The target is the mercuric transport protein periplasmic component from Crenothrix polyspora, possibly only one domain of it.

Target sequence: MKNIIFLLLLTQSGFLFAAEQSVVLSIPGMDCPVCPITIKKSLQKVAGVKSVDVSYESKTAAVTFDDQLSGLPDLLKATENVGYSSNLQDGKK

Starting nanobody, with residues numbered sequentially along the chain: QVQLVESGGGLVQAGGSLRLSCAASRREIRYYSIAWFRQAPGKEREFVAKIKWNSGTTTYGDSVKGRFTISRDNAEYLVYLQMDSLKPEDTAVYYCAAGSGSPDARRVSDYDYWGQGTQVTVSS

Co-folded model of the target and the binder:
Amino acid sequence: MKNIIFLLLLTQSGFLFAAEQSVVLSIPGMDCPVCPITIKKSLQKVAGVKSVDVSYESKTAAVTFDDQLSGLPDLLKATENVGYSSNLQDGKK
Amino acid sequence: QVQLVESGGGLVQAGGSLRLSCAASRREIRYYSIAWFRQAPGKEREFVAKIKWNSGTTTYGDSVKGRFTISRDNAEYLVYLQMDSLKPEDTAVYYCAAGSGSPDARRVSDYDYWGQGTQVTVSS
Repeated sequence: MKNIIFLLLLTQSGFLFAAEQSVVLSIPGMDCPVCPITIKKSLQKVAGVKSVDVSYESKTAAVTFDDQLSGLPDLLKATENVGYSSNLQDGKK
Repeated sequence: QVQLVESGGGLVQAGGSLRLSCAASRREIRYYSIAWFRQAPGKEREFVAKIKWNSGTTTYGDSVKGRFTISRDNAEYLVYLQMDSLKPEDTAVYYCAAGSGSPDARRVSDYDYWGQGTQVTVSS
């Protein structure tokens, strides 16, 4: 009885299935010493982003985010909006 | 870059059922919301249903809630729209789209990649 009611309440909010995803973005236009700051700030503003690790040396950003609140296209738009085109880095590029 | 291809459209009598399929060309689709939209003659595209690929979380437009079911096949990179209890007003070109992961992503502008569309005709 109580488990059925509890399950119904959880399905209303969706928090039973919150899932974190991680991606690495390639950002070839990251060619200045302050670029990592601008890129990190743009990604941190995306709903659900939990962490951002920007590497100037590899021209990448590693992003962990809540899949319920955003997705890859939202991250790509965020960097584009501040002047940095990005794309998903496949592991063997 | 992502390519989407719909299939499964056709002619069906009112009260009948039809299943549409959408095939995605790339694995990165798992980071997207996948949605169905439809466009009836003389009308704007309207939201039908969406699924968050990873979590499987679904959202439905009010006019199809309870009659249509969106689902996906992770292994084959397919999204389905099962349409039951079809009405003549469901007649439209149905489009598969991939876009924003936001829970509020219900507008055409929230979607970046679109299929060619498949015609569904429901006769009375």

Every structure here is a computed model, and every verdict on binding comes from a score predicted for the interface, not from a measurement.

The first mutant carried p.Tyr31Trp and p.Lys52His, and it was a far poorer predicted binder than the starting design, which stayed the current lead. Tyr31, in CDR1, had rested against target Gln21, Val23, Leu72 and Leu88, with a backbone-to-backbone hydrogen bond to Leu72. Lys52, in CDR2, had paired its positive charge with target Asp67 and hydrogen-bonded to the backbone of Asp67 and Ser70. The model could not place the mutant reliably, so its new contacts are unknown. Tryptophan is bulkier than tyrosine and may not have fitted the same site, but the two replacements can't be separated.

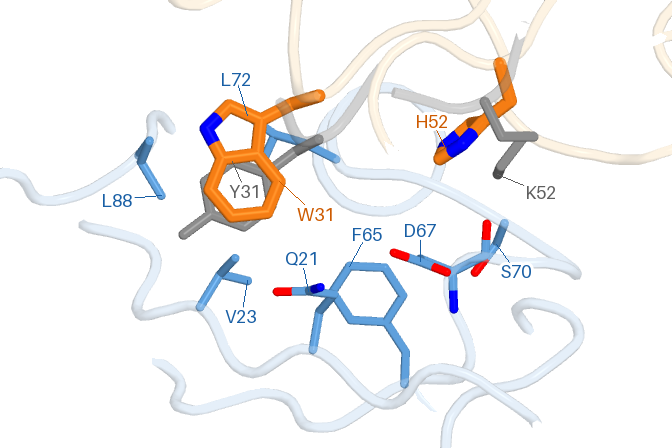
Close-up of p.Tyr31Trp and p.Lys52His, with the old side chains gray, the new ones orange and target residues including Gln21, Asp67, Leu72 and Leu88 blue. Each close-up shows one of several predicted models, with close polar atoms joined by dashes; the discussion ignores those that don't recur across predictions.

Next came p.Ser100Ala with p.Pro103Val, both in CDR3. Together they were predicted to be severely damaging, and the current lead was kept. Ser100 had made a hydrogen bond to target Asp74, while Pro103 had sat against target Leu69. No trustworthy arrangement came out of the model for the pair. Alanine has no hydroxyl, so the loss of a polar partner for Asp74 is a likely part of the problem. Valine is still nonpolar, so polarity alone wouldn't explain any harm from that replacement.

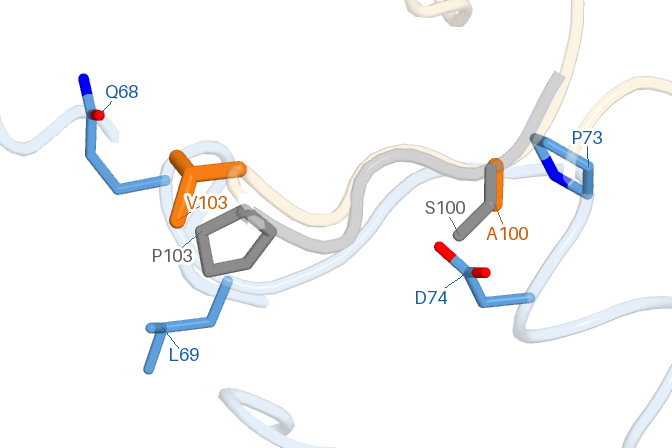
Close-up of p.Ser100Ala and p.Pro103Val, laid onto the earlier design's pose, near target Leu69, Pro73 and Asp74.

The third mutant combined p.Ile34Met in CDR1, p.Lys52Asn in CDR2 and p.Ser109Glu in CDR3. It was a better predicted binder and became the current lead, so all three replacements were carried forward. Asn52 gave up lysine's salt bridge with target Asp67 but kept a hydrogen bond to that residue's backbone. Around it, the backbones of Asn54 and Ser55 gained hydrogen bonds to Asp67, and the backbone of Arg30 gained one to target Gln21. Ser55 lost its bond to target Gln68. Residue 34 had no lasting target contact before or after, and residue 109 only brushed target Lys77 in both versions. The added backbone bonds may have outweighed the lost charge pairing, though no single replacement can claim the gain.

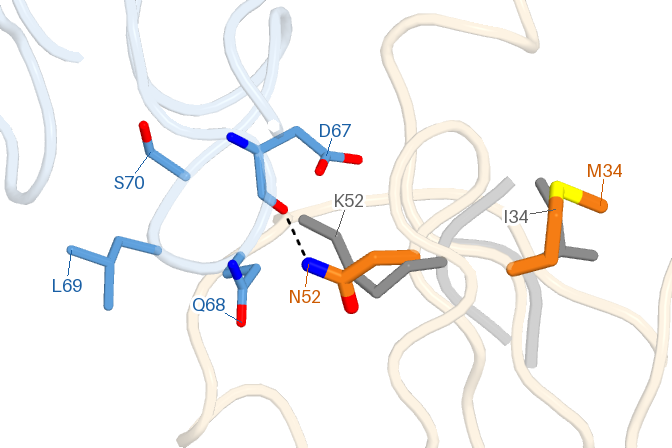
Close-up of p.Lys52Asn and p.Ile34Met, with target Asp67, Gln68, Leu69 and Ser70.

With that design as the reference, the next mutant had p.Tyr31Met and p.Ser55Asn. The predicted effect was strongly negative, and the lead didn't change. Tyr31 still filled the site formed by target Gln21, Val23, Leu72 and Leu88. Ser55 was hydrogen-bonding to target Asp67 through both its backbone and its side chain. The mutant's own contacts could not be read with any certainty. Methionine is nonpolar but lacks an aromatic ring, which may make it a weak substitute for tyrosine here; asparagine, though polar, is larger than serine.

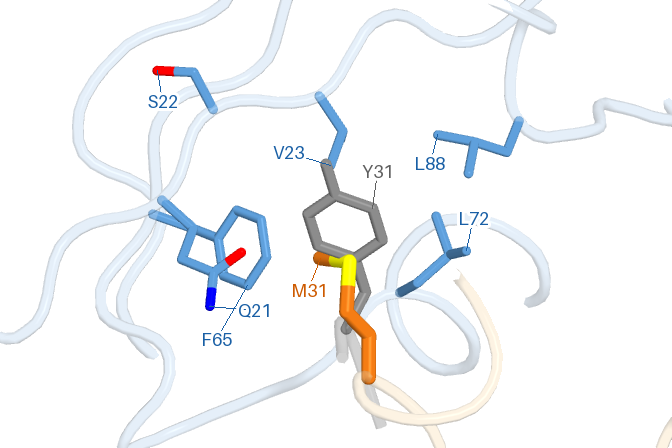
Close-up of p.Tyr31Met, with target Gln21, Val23, Leu72 and Leu88 among the residues drawn.

Then p.Ser33Val, p.Asn54Leu and p.Gly101Arg were tried together. This was a much poorer predicted binder, and none of the three was kept. Ser33 had no lasting contact with the target. Asn54 did a lot: its side chain hydrogen-bonded to the backbone of target Ala19, its backbone bonded to Asp67, and it lay against Gln21 and Asp67. Gly101 gave a backbone hydrogen bond to target Asp74. The complex was no longer modelled convincingly. Leucine cannot replace asparagine's side-chain hydrogen bond, which is a plausible contributor. Arginine's charge is opposite to that of Asp74, yet it didn't rescue the combination.

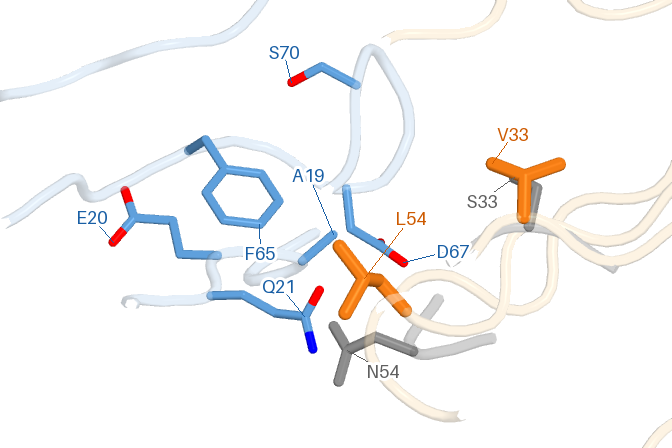
Close-up of p.Asn54Leu and p.Ser33Val, laid onto the earlier design's pose, with target Ala19, Gln21 and Asp67 among the residues drawn.

Another mutant paired p.Tyr31Met with p.Pro103Tyr. It was predicted to be badly damaging, leaving the current lead in place. At the first position, the tyrosine's contacts with target Gln21, Val23, Leu72 and Leu88 were at stake; at the second, proline's contact with target Leu69. Neither new side chain could be assigned a dependable position. Tyrosine is much larger than proline, so crowding near Leu69 is possible, but the result doesn't show which replacement did the harm.

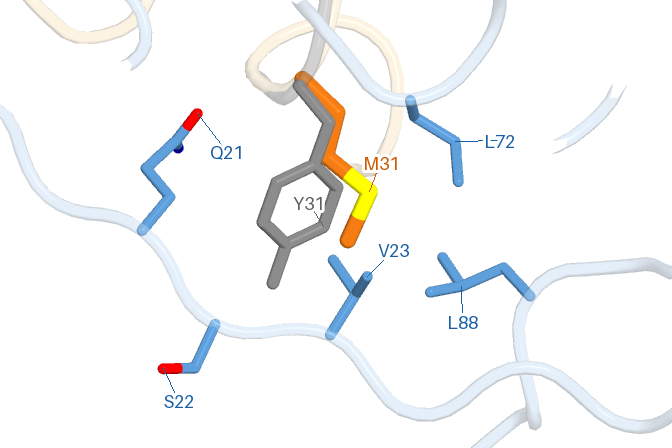
Close-up of p.Tyr31Met, laid onto the earlier design's pose, with target Gln21, Ser22, Val23, Leu72 and Leu88.

CDR2 took three replacements in the following mutant: p.Trp53Tyr, p.Asn54Asp and p.Thr57Ile. By a wide margin it was a poorer predicted binder, so the lead stood. Trp53 had touched target Asp67 only lightly, and Thr57 had a similarly slight contact with Gln68. Asn54 was the busy one, bonding to Ala19 and Asp67 and resting on Gln21. The model offered no reliable view of what replaced those contacts. Aspartate brings a negative charge close to the target's own negative Asp67, so repulsion is a reasonable suspicion.

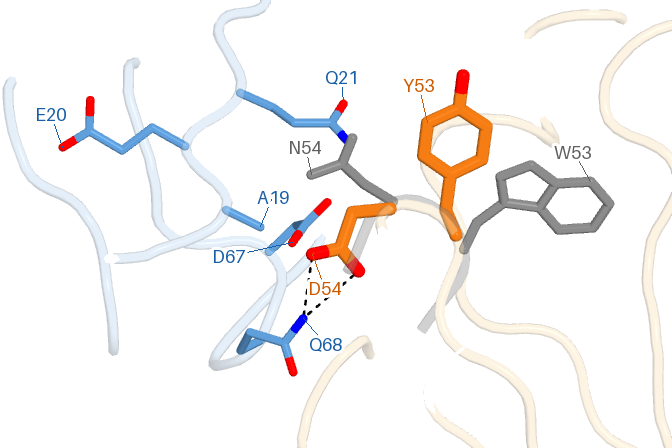
Close-up of p.Asn54Asp and p.Trp53Tyr, with target Ala19, Gln21, Asp67 and Gln68 among the residues drawn.

The mutant with p.Ser55Asn and p.Thr57Leu followed, and the predicted effect was again heavily negative; neither replacement was carried forward. Ser55 had held target Asp67 with backbone and side-chain hydrogen bonds, while Thr57 had only a marginal contact with target Gln68. Where the new residues would settle was left unresolved. Asparagine can still hydrogen-bond, so its greater size is a more likely difficulty than its polarity. Leucine also removes threonine's hydroxyl beside a polar glutamine, and its share of the loss is unknown.

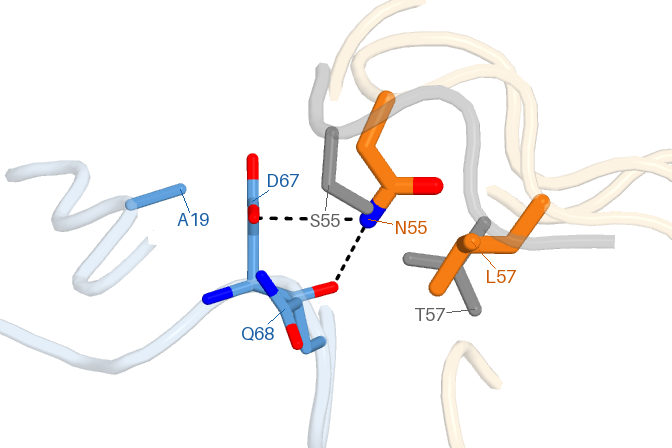
Close-up of p.Ser55Asn and p.Thr57Leu, with target Ala19, Asp67 and Gln68.

In CDR1, p.Arg27Glu and p.Glu28Asp were made together. The mutant was a poorer predicted binder, a clear drop though not a collapse, and the lead was retained. Arg27 had grazed target Lys92, and Glu27 made no lasting contact there. Residue 28 touched target Leu88 lightly both before and after. The contacts don't really explain the drop: on charge alone, glutamate should suit a lysine better than arginine does.

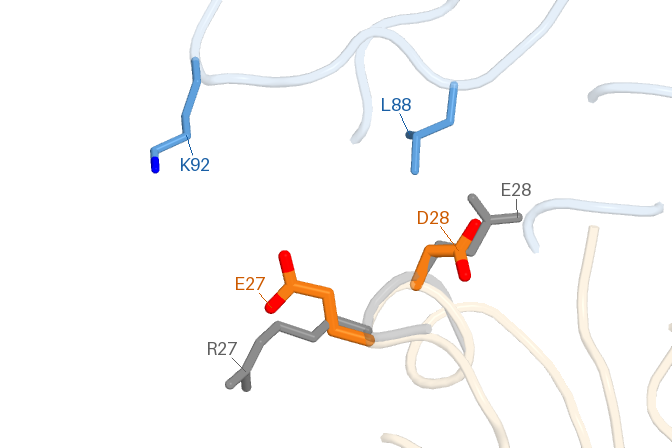
Close-up of p.Glu28Asp and p.Arg27Glu, with target Leu88 and Lys92.

Next, p.Tyr32Arg was combined with p.Ser100Gly and p.Ser102Arg. Predicted binding was far poorer, and the current lead remained the reference. Tyr32 had lain against target Leu72 and Pro73, Ser100 had hydrogen-bonded to Asp74, and Ser102 had only light contacts with Leu69, Ser70 and Asp74. The mutant's binding arrangement was too uncertain to interpret. Arginine puts a positive charge where tyrosine had met two nonpolar residues, a probable mismatch, while glycine removes the serine side chain beside Asp74.

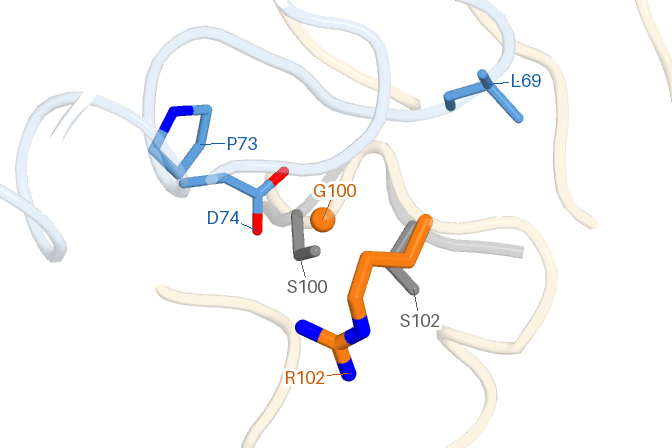
Close-up of p.Ser102Arg and p.Ser100Gly, with target Leu69, Pro73 and Asp74.

Two neighbouring CDR3 residues changed in the mutant with p.Ser100Gly and p.Gly101Tyr. It was predicted to be highly damaging and was not adopted. In the lead, both positions reached target Asp74, Ser100 by a hydrogen bond and Gly101 by one from its backbone. No firm set of contacts was available afterwards. Glycine has no hydroxyl to offer, and tyrosine adds a great deal of bulk where there had been no side chain, so either could have disturbed this short stretch.

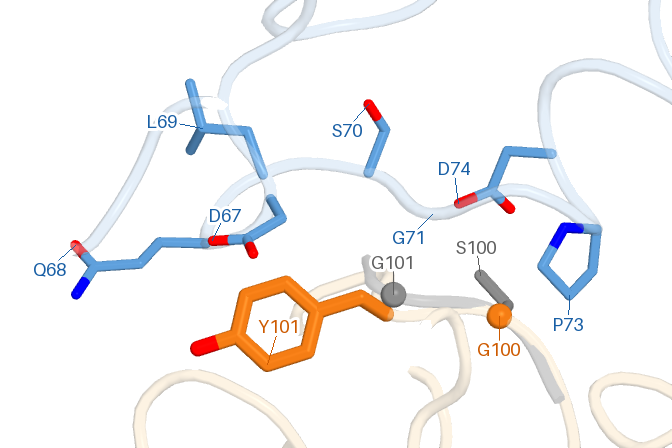
Close-up of p.Gly101Tyr and p.Ser100Gly, with target Leu69, Ser70, Pro73 and Asp74 among the residues drawn.

The mutant carrying p.Tyr31Lys and p.Gly99Lys was also a drastically poorer predicted binder, and the lead was unchanged. Tyr31 had been in contact with target Val23, Leu72 and Leu88 as well as Gln21. Gly99, in CDR3, had made slight contact with target Pro73. The computed complex gave no secure account of either lysine. A charged side chain is an unpromising replacement for an aromatic one beside so many nonpolar residues, which probably counted against Lys31.

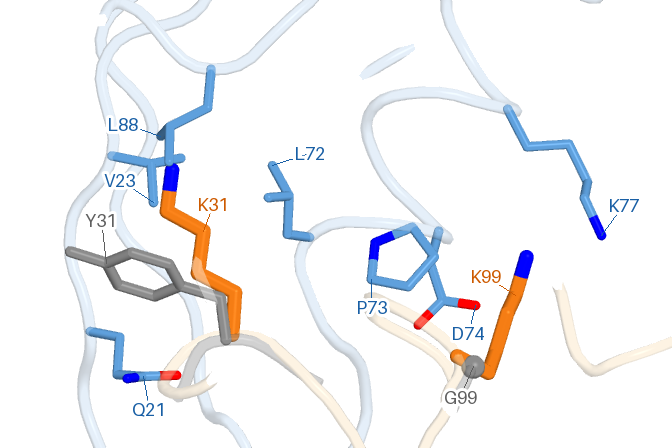
Close-up of p.Tyr31Lys and p.Gly99Lys, laid onto the earlier design's pose, with target Val23, Leu72, Pro73 and Leu88 among the residues drawn.

A further mutant brought together p.Tyr31Met, p.Asn54His and p.Ser55Pro. The combination was predicted to be very damaging, so the lead was kept. It altered the tyrosine's site around target Leu72 and two CDR2 residues that both bonded to Asp67. Those earlier contacts could not be traced with confidence in the mutant. Proline lacks serine's hydroxyl and cannot donate a backbone hydrogen bond, so it may have weakened the hold on Asp67, but three simultaneous replacements leave the cause open.

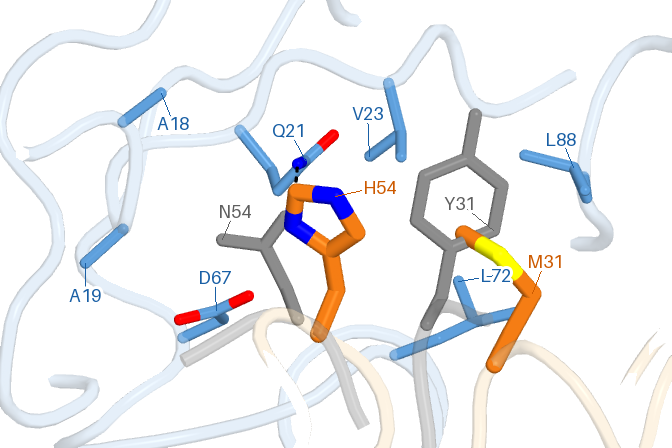
Close-up of p.Tyr31Met and p.Asn54His, with target Ala19, Gln21, Asp67 and Leu72 among the residues drawn.

Then came p.Asn54Leu with p.Gly101Tyr, a far poorer predicted binder that did not displace the lead. Asn54 had used its side chain to reach the backbone of target Ala19 and its own backbone to reach Asp67. Gly101 had contributed a backbone bond to Asp74. The mutant's placement on the target was not dependable. Leucine's nonpolar side chain cannot make the former hydrogen bond to Ala19, which offers a partial explanation at most, since tyrosine's bulk at 101 could matter too.

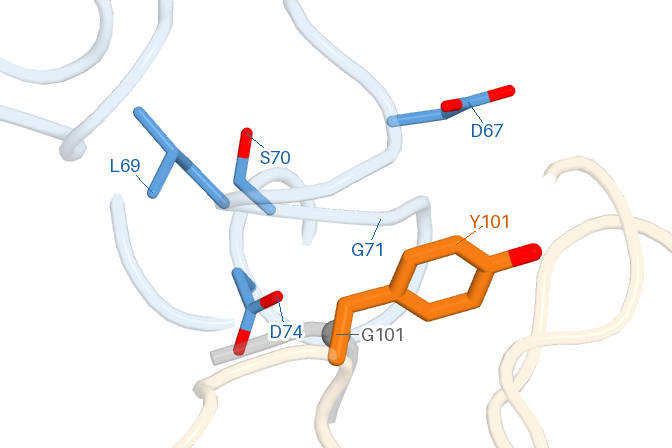
Close-up of p.Gly101Tyr, with target Asp67, Leu69, Ser70, Gly71 and Asp74.

The same leucine appeared again in a mutant with p.Asn54Leu, p.Ser100Ala and p.Ser102Gly. Its predicted effect was strongly negative, and all three replacements were dropped. The lead had polar contacts at Asn54 and Ser100, plus light contacts from Ser102 to target Leu69, Ser70 and Asp74. What remained of them could not be established. All three replacements remove polar side-chain groups, so a general loss of hydrogen bonding is a sensible inference, without singling one out.

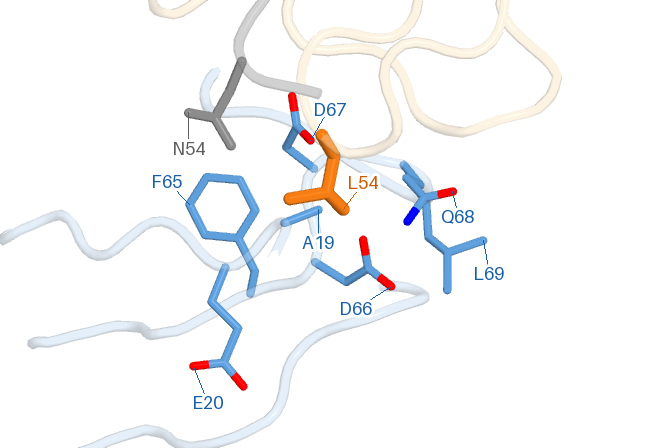
Close-up of p.Asn54Leu, laid onto the earlier design's pose, with target Ala19, Asp67 and Gln68 among the residues drawn.

In the next mutant, p.Arg27Lys, p.Asn52Leu and p.Pro103Ser were combined. This was a much poorer predicted binder, and the current lead survived. Arg27 had barely met target Lys92, Asn52 had hydrogen-bonded to the backbone of Asp67, and Pro103 had rested on Leu69. The model gave no clear replacement for these contacts. Leucine cannot make asparagine's side-chain hydrogen bond, and serine is more polar than proline beside a leucine; both may have hurt.

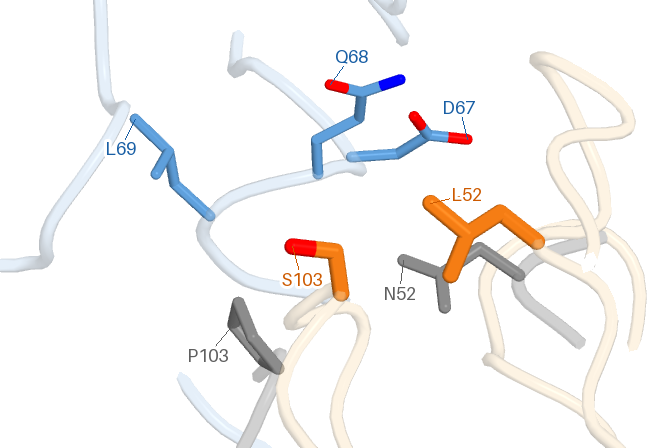
Close-up of p.Asn52Leu and p.Pro103Ser, with target Asp67, Gln68 and Leu69.

CDR3 was changed again with p.Gly101Ser and p.Ser102Tyr. This pair was predicted to be advantageous, giving a better binder, and both replacements passed into the new current lead. Ser101 kept the backbone hydrogen bond to target Asp74 and added contact with Ser70. Tyr102 turned serine's light touches into fuller contact with target Val46, Ser70 and Asp74. The larger aromatic side chain probably helped by covering more of the target, although the two replacements were not tested apart.

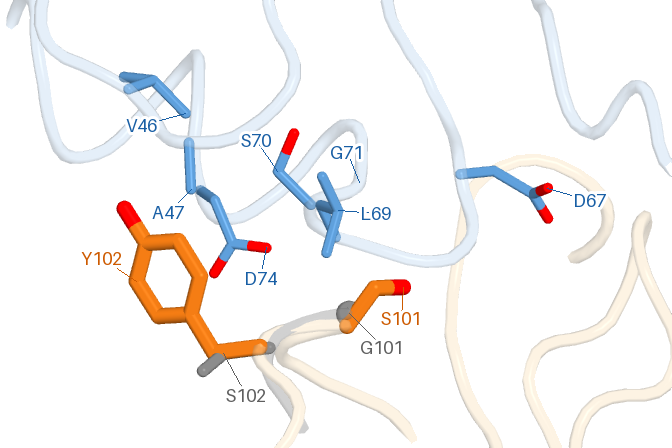
Close-up of p.Gly101Ser and p.Ser102Tyr, with target Val46, Ser70 and Asp74 among the residues drawn.

From this new lead, p.Arg30Ser, p.Ser101Arg and p.Tyr102Ser were made together. They were predicted to be profoundly damaging, and the lead held. Arg30 had bonded to target Gln21 through its backbone, Ser101 had contacted Ser70 and Asp74, and Tyr102 had covered Val46, Ser70 and Asp74. The resulting pose was too doubtful for a contact-by-contact comparison. Returning residue 102 to serine gives up aromatic surface, a likely cost, but serine had been workable there before, so it is unlikely to be the whole story.

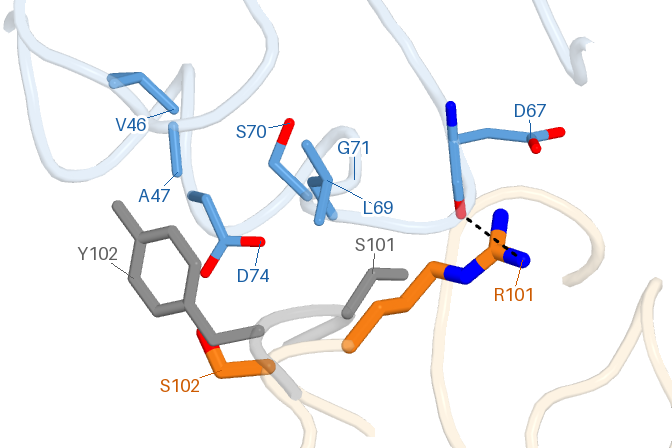
Close-up of p.Ser101Arg and p.Tyr102Ser, with target Val46, Ser70 and Asp74 among the residues drawn.

The mutant with p.Tyr32Ser, p.Tyr102Ile and p.Pro103Trp was a far poorer predicted binder too, and the lead was not replaced. Tyr32 had covered target Leu72 and Pro73, Tyr102 had met Val46, Ser70 and Asp74, and Pro103 had touched Leu69. The model left the new interface unsettled. Serine and isoleucine both lack tyrosine's aromatic ring, so lost contact area is a fair guess, while tryptophan is far bulkier than the proline it replaced.

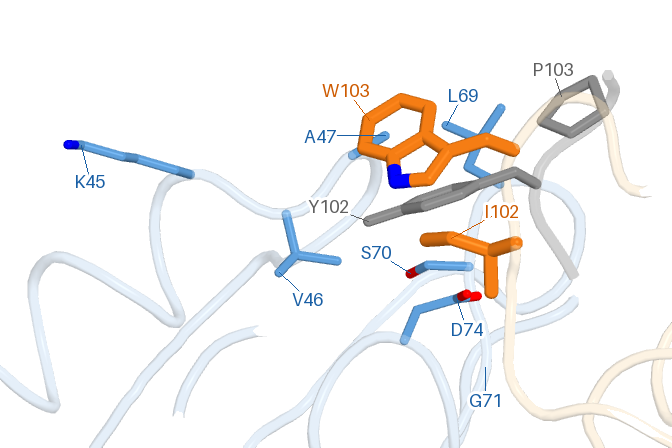
Close-up of p.Tyr102Ile and p.Pro103Trp, laid onto the earlier design's pose, with target Val46, Leu69, Ser70 and Asp74 among the residues drawn.

That was the last mutant. The best design overall therefore carried p.Ile34Met, p.Lys52Asn, p.Gly101Ser, p.Ser102Tyr and p.Ser109Glu, and it was a far better predicted binder than the starting nanobody.

Final sequence: QVQLVESGGGLVQAGGSLRLSCAASRREIRYYSMAWFRQAPGKEREFVAKINWNSGTTTYGDSVKGRFTISRDNAEYLVYLQMDSLKPEDTAVYYCAAGSSYPDARRVEDYDYWGQGTQVTVSS

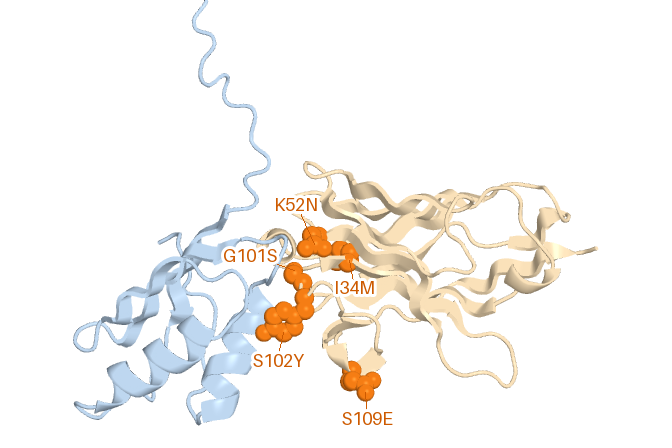
The whole final complex, with the target pale blue, the binder pale orange and the side chains that differ from the start shown as orange spheres.

As for what this target wants, the predictions favor a binder that covers its nonpolar patch with aromatic residues and meets the nearby polar loops with small, well-placed hydrogen-bonding ones. In CDR1, keep Tyr31 against target Val23, Leu72 and Leu88, and Tyr32 against Leu72 and Pro73. Tryptophan, methionine and lysine at 31, and arginine and serine at 32, all appeared in mutants that lost heavily, though always with other replacements. Arg30 is worth keeping for its backbone bond to Gln21, on thinner evidence.

In CDR2, the predictions favor Asn52, Asn54 and Ser55 around target Asp67. A positive charge at 52 wasn't essential, since asparagine was part of an improved design. Leucine at 52, leucine, aspartate or histidine at 54, and asparagine or proline at 55 are best avoided, with the caution that none was tested alone. Thr57 made little contact, but mutants with isoleucine or leucine there also fared badly.

In CDR3, Ser100 suits target Asp74, and alanine or glycine there is a risk. Small residues look suitable at 101: glycine and serine both occurred in leads, whereas arginine and tyrosine occurred only in heavy losses. Tyrosine is the favored choice at 102, where it reaches Val46, Ser70 and Asp74. Pro103 should stay on Leu69, as valine, tyrosine, serine and tryptophan all featured in failed combinations. More broadly, the predictions advise against adding bulk or charge to this tightly used surface merely because a nearby residue seems to invite it. Most of these lessons rest on grouped replacements, so single replacements would be the way to test them.